A methionine sits among the charged side chains of a helical surface, a flexible, greasy foothold for an antibody. That surface belongs to our target, known simply as cytoplasmic protein, of which we may be seeing just one domain.

Here is the target: MNYPGLEALRADVAALSNAMCDVRMMLNRLESEHRHDSATLAGRMAAQTLRRINARFLEAYREMLELDESFQD

And here is our starting antibody Fv: VH: QVQLQQPGAELVKPGASVKLSCKASGYIFTRYLLHWVKQRPGHGLEWIGEINSRSGLANYNEKIQKKATLTADKSSSTAFMQLSSLTSEDSAVYYCAREAGPLYFDVWGAGTTVTVSS VL: DILLTQSPAILSVSPGERVSFSCRASQSVEIFLHWYQQRTNGSPRLLIKYASKLESGIPSRFSGSGSGTDFTLSINSVESEDIANYYCQQVLFFPYTFGSGTKLEIK

Predicted complex (target, then binder):
Amino acid sequence: MNYPGLEALRADVAALSNAMCDVRMMLNRLESEHRHDSATLAGRMAAQTLRRINARFLEAYREMLELDESFQD
Amino acid sequence: QVQLQQPGAELVKPGASVKLSCKASGYIFTRYLLHWVKQRPGHGLEWIGEINSRSGLANYNEKIQKKATLTADKSSSTAFMQLSSLTSEDSAVYYCAREAGPLYFDVWGAGTTVTVSS
Amino acid sequence: DILLTQSPAILSVSPGERVSFSCRASQSVEIFLHWYQQRTNGSPRLLIKYASKLESGIPSRFSGSGSGTDFTLSINSVESEDIANYYCQQVLFFPYTFGSGTKLEIK
């Protein structure tokens, strides 16, 4: 459906959704590449932090996709 | 009406490669991620990887050791998975599935049965 | 990788009975767990998303509950069309994983 007067907002929400999808994919790749491959404490702590960041990002991404879908009704 | 079409069967020789297709229809191909899932006879479901049909970026299950390569062709609304250096362990049904948002698979193809036989 | 353990491997019940499927995760996946049905020679079909949300078009006799590590799929009155394998899937942590599966049989 069209939302008159909100065309810029709809476009911005769609663009942000695409950008967040790209970040989501990158977080998955980084988590996979660094999960087991650290000889240092700093490297292991970074890997644990990336896993936690990825999980927290999923909540924000879910909400963004719900917002994006609301403009398609 | 949202559909993912997959060929039903592929018979291939050990050591060869096969390229499996997944043709999407009924939705905007570039708006949704596609996933591939393997099922061996008598076994459960194993996630292979994901591909962003817009960007072409792909991630893989590291346990599968890059056996698969995922690509997407926006002009034909078709995703592909190439399986290389086939062995009998690669004989399975391979599904493609669309991710709705996020991370649940709301539409699945009928699957392609790959048989690796000498 | 997150291990999802489903029990029992086989459930055998009579038509009209209530049945419950168990899925236990090796660590908390919060609510990011989904349930799929797969009939013989069929592809998987999404039943429940985010532990408890029924997918559109799925009969209301199906329900899901749980969070964290312990999840339950229930059918409140089993019908013959429910003969299938049932799988849970976690999506909080990469790589995504499926449970071992539970086969539902009708006596």
């Amino acid at each position: 459906m069209n939302y008159p007067g909100l065309e810029a907002l709809r476009a911005d929400v769609a663009a942000l959704s695409n950008a967040m999808c790209d970040v989501r994919m990158m977080l998955n790749r980084l988590e996979s590449e660094h999960r087991h491959d650290s000889a240092t404490l700093a490297g292991r702590m970074a890997a644990q932090t990336l896993r936690r960041i990825n999980a927290r990002f999923l909540e924000a991404y879910r909400e963004m996709l719900e917002l994006d879908e609301s403009f398609q009704d | 009406q949202v559909q993912l079409q997959q060929p039903g069967a592929e018979l291939v020789k050990p050591g060869a490669s096969v390229k499996l297709s997944c043709k999407a229809s009924g939705y905007i191909f570039t708006r949704y991620l596609l996933h591939w899932v393997k099922q061996r006879p008598g076994h459960g479901l194993e996630w292979i990887g994901e591909i962003n049909s817009r960007s072409g970026l792909a991630n893989y299950n590291e346990k599968i050791q890059k056996k698969a390569t995922l690509t997407a062709d926006k002009s034909s609304s078709t995703a592909f998975m190439q399986l290389s250096s086939l062995t009998s362990e690669d004989s399975a049904v391979y599904y493609c599935a669309r991710e709705a948002g996020p991370l649940y698979f709301d539409v699945w193809g009928a699957g392609t049965t790959v048989t690796v036989s000498s | 990788d997150i291990l999802l353990t489903q029990s029992p491997a086989i459930l055998s019940v009579s038509p009209g009975e209530r049945v419950s499927f168990s899925c236990r995760a090796s660590q908390s996946v919060e609510i990011f767990l989904h349930w799929y049905q797969q009939r013989t020679n069929g592809s998987p079909r999404l039943l429940i998303k985010y532990a408890s949300k029924l997918e559109s078009g799925i009969p209301s006799r199906f329900s899901g509950s749980g969070s964290g590590t312990d999840f339950t799929l229930s059918i409140n009155s089993v019908e013959s069309e429910d003969i299938a394998n049932y799988y849970c899937q976690q999506v909080l942590f990469f790589p995504y994983t499926f449970g071992s599966g539970t086969k539902l049989e009708i006596k």

Binder residues carry H: or L: for the heavy or light chain, numbered sequentially along each, while target residues have no prefix. All structures and outcomes here are computed predictions, and real binding may differ. We compare each design with the parent sequence, meaning the best one so far.

We begin with H:L57Y + L:F93A + L:Y96W, under which predicted binding is impaired. The tyrosine in CDR-H2 lies against M25 and hydrogen-bonds to R29. In CDR-L3, however, alanine gives up the packing on R51, and tryptophan, lacking tyrosine's hydroxyl, loses the hydrogen bonds to R24 and N28. Those losses may outweigh the gain, though we cannot separate the edits.

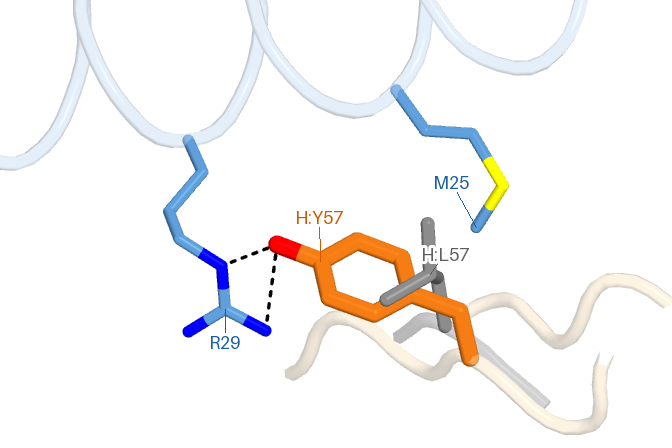
H:L57Y beside M25 and R29, with the old side chain in gray, the new one in orange and target residues in blue. In every panel, a dashed line is a polar contact in that particular model; only those that persist from model to model count as bonds in the text.

L:I31D, in CDR-L1, is predicted to make a tighter binder than the parent sequence. Isoleucine only grazes R62, whereas aspartate forms a salt bridge with it. The binder's own L:K53 is also near that arginine, so a negative charge plausibly suits this positive neighborhood. We carry the edit forward.

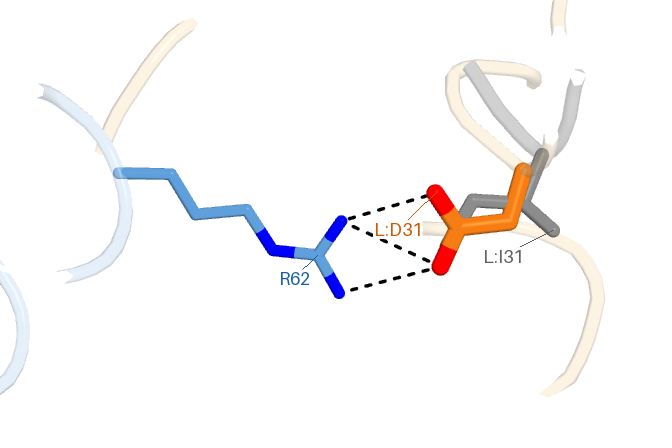
L:I31D beside target residue R62.

With H:E99Y + H:G101R, both in CDR-H3, the modelled hold on the target is neither firmer nor looser. Tyrosine abandons the salt bridge to R24, and H:E50 loses its own bridge there too. Meanwhile the new arginine pairs with D68, hydrogen-bonds to N18 and lies along L65 and E69. Gains and losses may cancel, and the parent sequence stays.

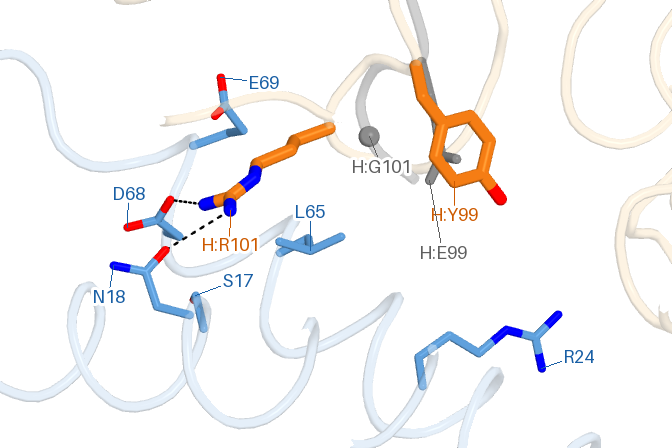
H:E99Y + H:G101R with target residues including N18, R24, L65, D68 and E69.

H:A58V + L:F32W is predicted to improve binding. In CDR-L1, phenylalanine rests on L58 and E59, while the broader tryptophan spans L58 and R62. An indole suits both a leucine and the long side chain of an arginine. In CDR-H2, H:V58 loses a backbone hydrogen bond to R29, but nearby H:S55 gains one to D22. Either edit could contribute, and both join the parent sequence.

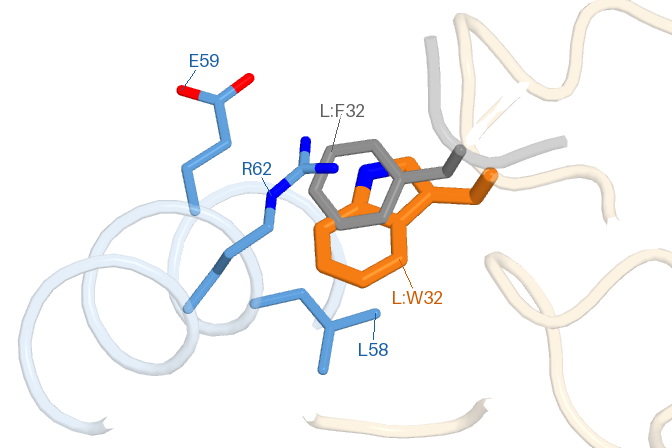
L:F32W with target residues L58, E59 and R62.

Now take H:G101D + L:W32L, which weakens predicted affinity for the target. Leucine keeps the contact with R62 but no longer reaches L58. In CDR-H3, the aspartate settles against L65, a hydrophobic partner for a charged group, and neighboring H:P102 comes away from Y61 and L65. The bridge from H:E50 to R24 also goes. We keep neither edit.

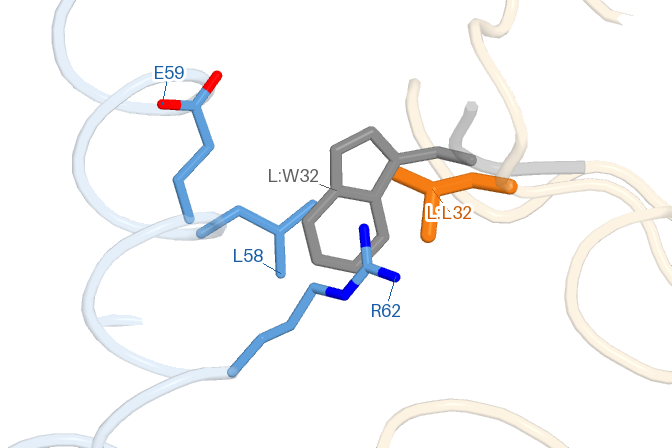
L:W32L, from the paired edits, with target residues L58, E59 and R62.

For L:W32L alone, the expected effect on affinity is detrimental. Again R62 stays in contact and L58 is lost, so this edit carries a cost without any heavy-chain change. Both phenylalanine and tryptophan reach L58, which suggests that the position needs the span of an aromatic ring. Tryptophan stays.

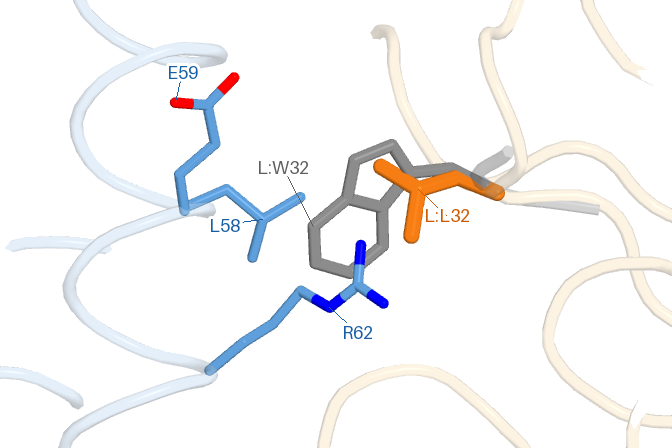
L:W32L as a single edit, with target residues L58, E59 and R62.

Under H:L33W + H:N52Q + L:F93M, predicted binding is severely impaired. The CDR-H1 tryptophan keeps C21 and M25 and adds R24, and the methionine keeps R51 and adds R35. But glutamine trades a D22 hydrogen bond and M25 packing for contact with C21, while H:E50 lets go of M25 and N28. Perhaps the added bulk unsettles the fit of CDR-H2. The parent sequence stands.

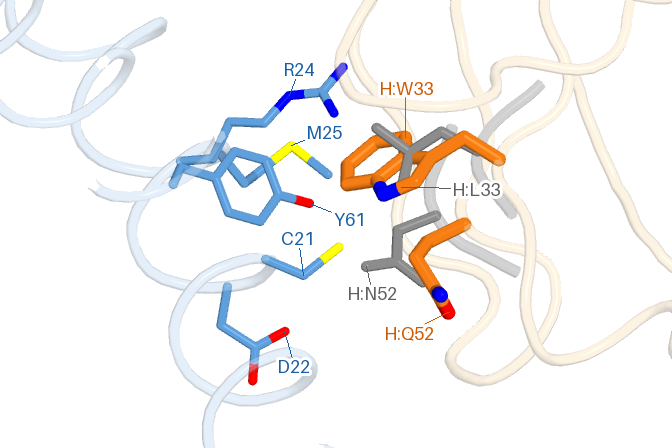
H:L33W + H:N52Q with target residues C21, D22, R24, M25 and Y61.

L:E30N + L:L92I is expected to leave the binder neither tighter nor looser. Asparagine removes a negative charge near E59, and L:W32 gains a hydrogen bond to that glutamate. Yet L:D31 now sits close to E59, so the repulsion may simply move. Isoleucine rests on A55 just as leucine does. Neither edit is retained.

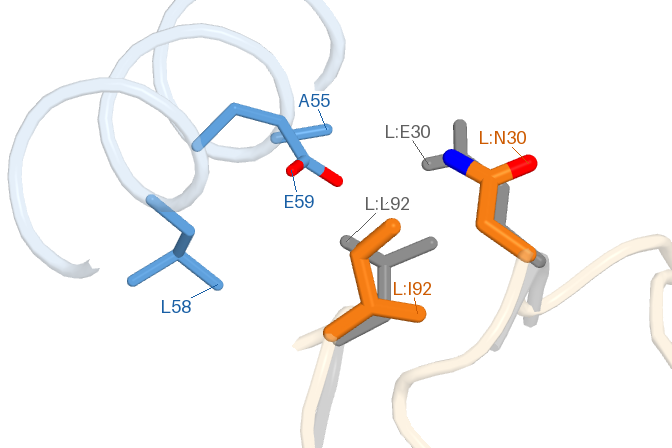
L:E30N + L:L92I with target residues A55, L58 and E59.

Judged against the parent sequence, the H:E50G + H:R54N + H:N59G design has a looser computed hold. All three edits shorten CDR-H2 side chains. H:G50 loses the R24 salt bridge and N28 hydrogen bond, H:N54 keeps N18 but loses the D22 salt bridge, and H:G59 releases R29 and the M25 backbone. The loop's polar contacts seem to matter collectively, and the glycines may also make it floppier. We set this design aside.

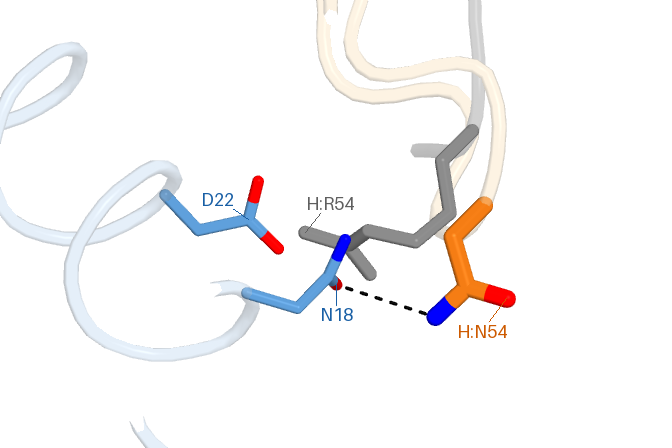
H:R54N with target residues N18 and D22.

H:E50W + H:N52Y is predicted to impair binding a great deal. In the parent sequence, these residues both touch M25 and between them bond to R24, N28 and D22. The edited antibody cannot be placed reliably on the target, so we have no new contacts to read. Two large rings may simply not fit here, and we discard them.

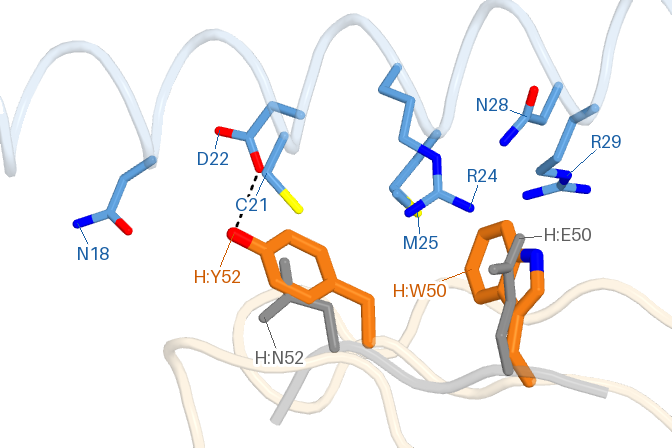
H:E50W + H:N52Y with target residues including D22, R24, M25 and N28.

Consider L:E30L, which leaves predicted affinity as it is. Like asparagine earlier, leucine removes the charge beside E59 and hardly contacts it. Once more E59 engages L:W32 and lies near L:D31. Neutralizing this position apparently buys little, so the glutamate remains.

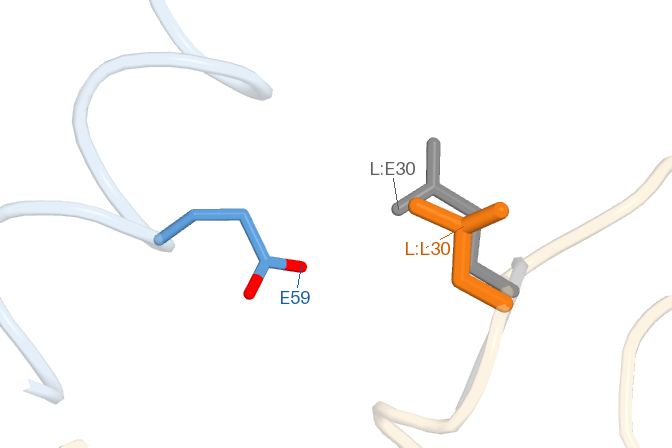
L:E30L beside target residue E59.

For H:R31T + H:L33N + L:F94L, the expected effect on affinity is beneficial. In CDR-H1, threonine removes a positive charge near R10, while asparagine only brushes C21 and M25, where leucine packed. In CDR-L3, the new leucine keeps N28 and the backbone hydrogen bond to R35, shifts its packing from S32 to R29, and adds a backbone bond to S32. Less repulsion and a better-seated loop are both plausible reasons. All three edits enter the parent sequence.

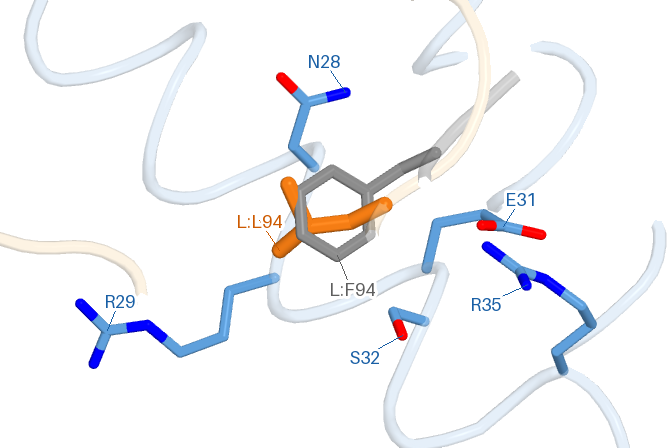
L:F94L with target residues N28, R29, E31, S32 and R35.

Under H:V58G, predicted binding is preserved. In the current parent sequence, the valine's backbone hydrogen-bonds to R29. With glycine, that bond disappears, as does the one from H:N59 to R29. The contacts do not explain why this is tolerated. We keep valine.

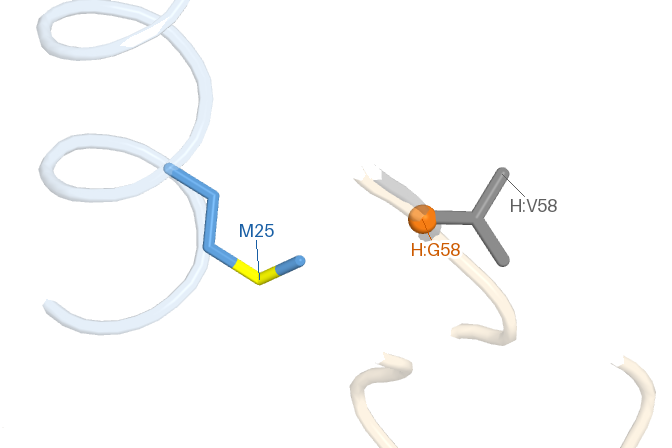
H:V58G beside target residue M25.

H:E99K is expected to make a far looser binder. Lysine finds a hydrogen bond to Y61, but R24 loses its salt bridges to both H:E99 and H:E50, along with its packing against H:L103. Recall that tyrosine here, paired with H:G101R, loses those bridges at no net cost. So the damage may come from facing an arginine with a positive charge, or from lacking compensating contacts. Glutamate stays.

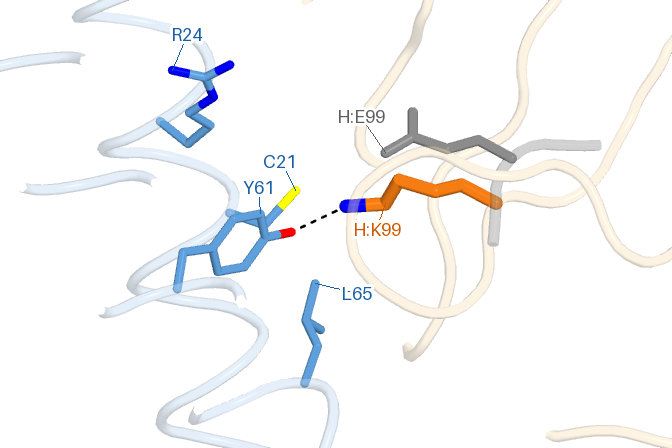
H:E99K with target residues C21, R24, Y61 and L65.

With L:L92R + L:L94N, the modelled hold is about as firm as the parent sequence's. Arginine keeps A55, bridges to E31 and bonds to the R51 backbone, but the backbone bond to N54 goes. Asparagine gains a hydrogen bond to N28 while giving up R29 packing and the backbone bond to S32. This looks like an even exchange, and we adopt neither edit.

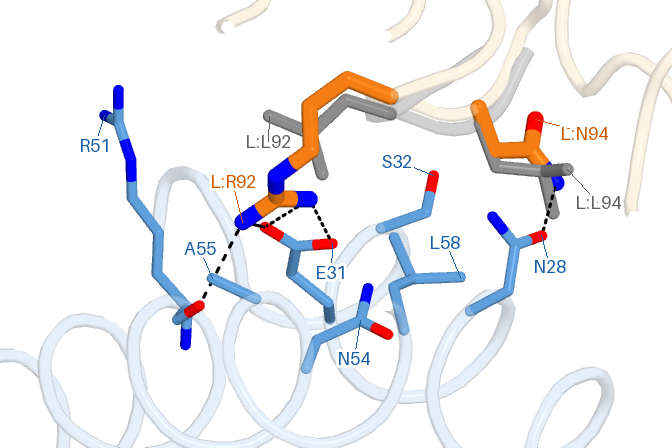
L:L92R + L:L94N with target residues including N28, E31, S32, R51, N54 and A55.

Our best design overall therefore carries H:R31T + H:L33N + H:A58V + L:I31D + L:F32W + L:F94L. It is predicted to bind far better than the start, with a confidently modelled interface.

Here is its sequence: VH: QVQLQQPGAELVKPGASVKLSCKASGYIFTTYNLHWVKQRPGHGLEWIGEINSRSGLVNYNEKIQKKATLTADKSSSTAFMQLSSLTSEDSAVYYCAREAGPLYFDVWGAGTTVTVSS VL: DILLTQSPAILSVSPGERVSFSCRASQSVEDWLHWYQQRTNGSPRLLIKYASKLESGIPSRFSGSGSGTDFTLSINSVESEDIANYYCQQVLFLPYTFGSGTKLEIK

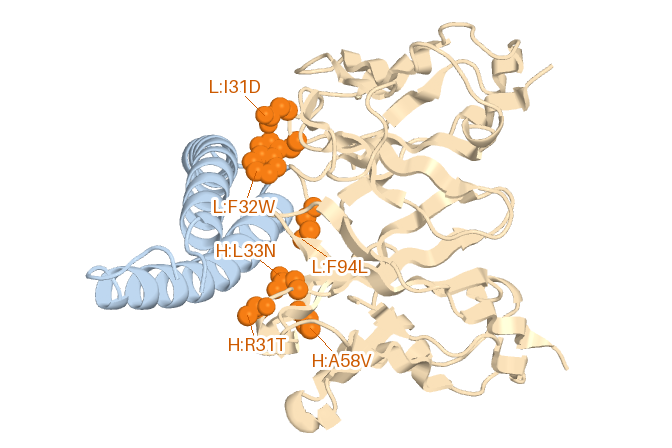
The final complex, with the target in pale blue, the binder in pale orange and side chains that differ from the start as orange spheres.

So what does this target want? The predictions favor acidic side chains facing its arginines: H:E50 and H:E99 at R24, and L:D31 at R62. They favor a broad aromatic ring at L:W32, with the nonpolar H:P102 and H:L103 covering the patch formed by L58, Y61 and L65. Around D22 and M25, they favor compact hydrogen-bonding residues such as H:N52, H:S55 and H:N59. Near N28, the preferred design has L:L94 for packing and L:Y96 for hydrogen bonds, though the evidence for these two regions comes from combined edits.

The predictions argue against lysine in place of H:E99 and leucine in place of L:W32. They also disfavor combinations that strip CDR-H2 of its polar contacts or crowd bulky side chains around M25, the methionine where we began.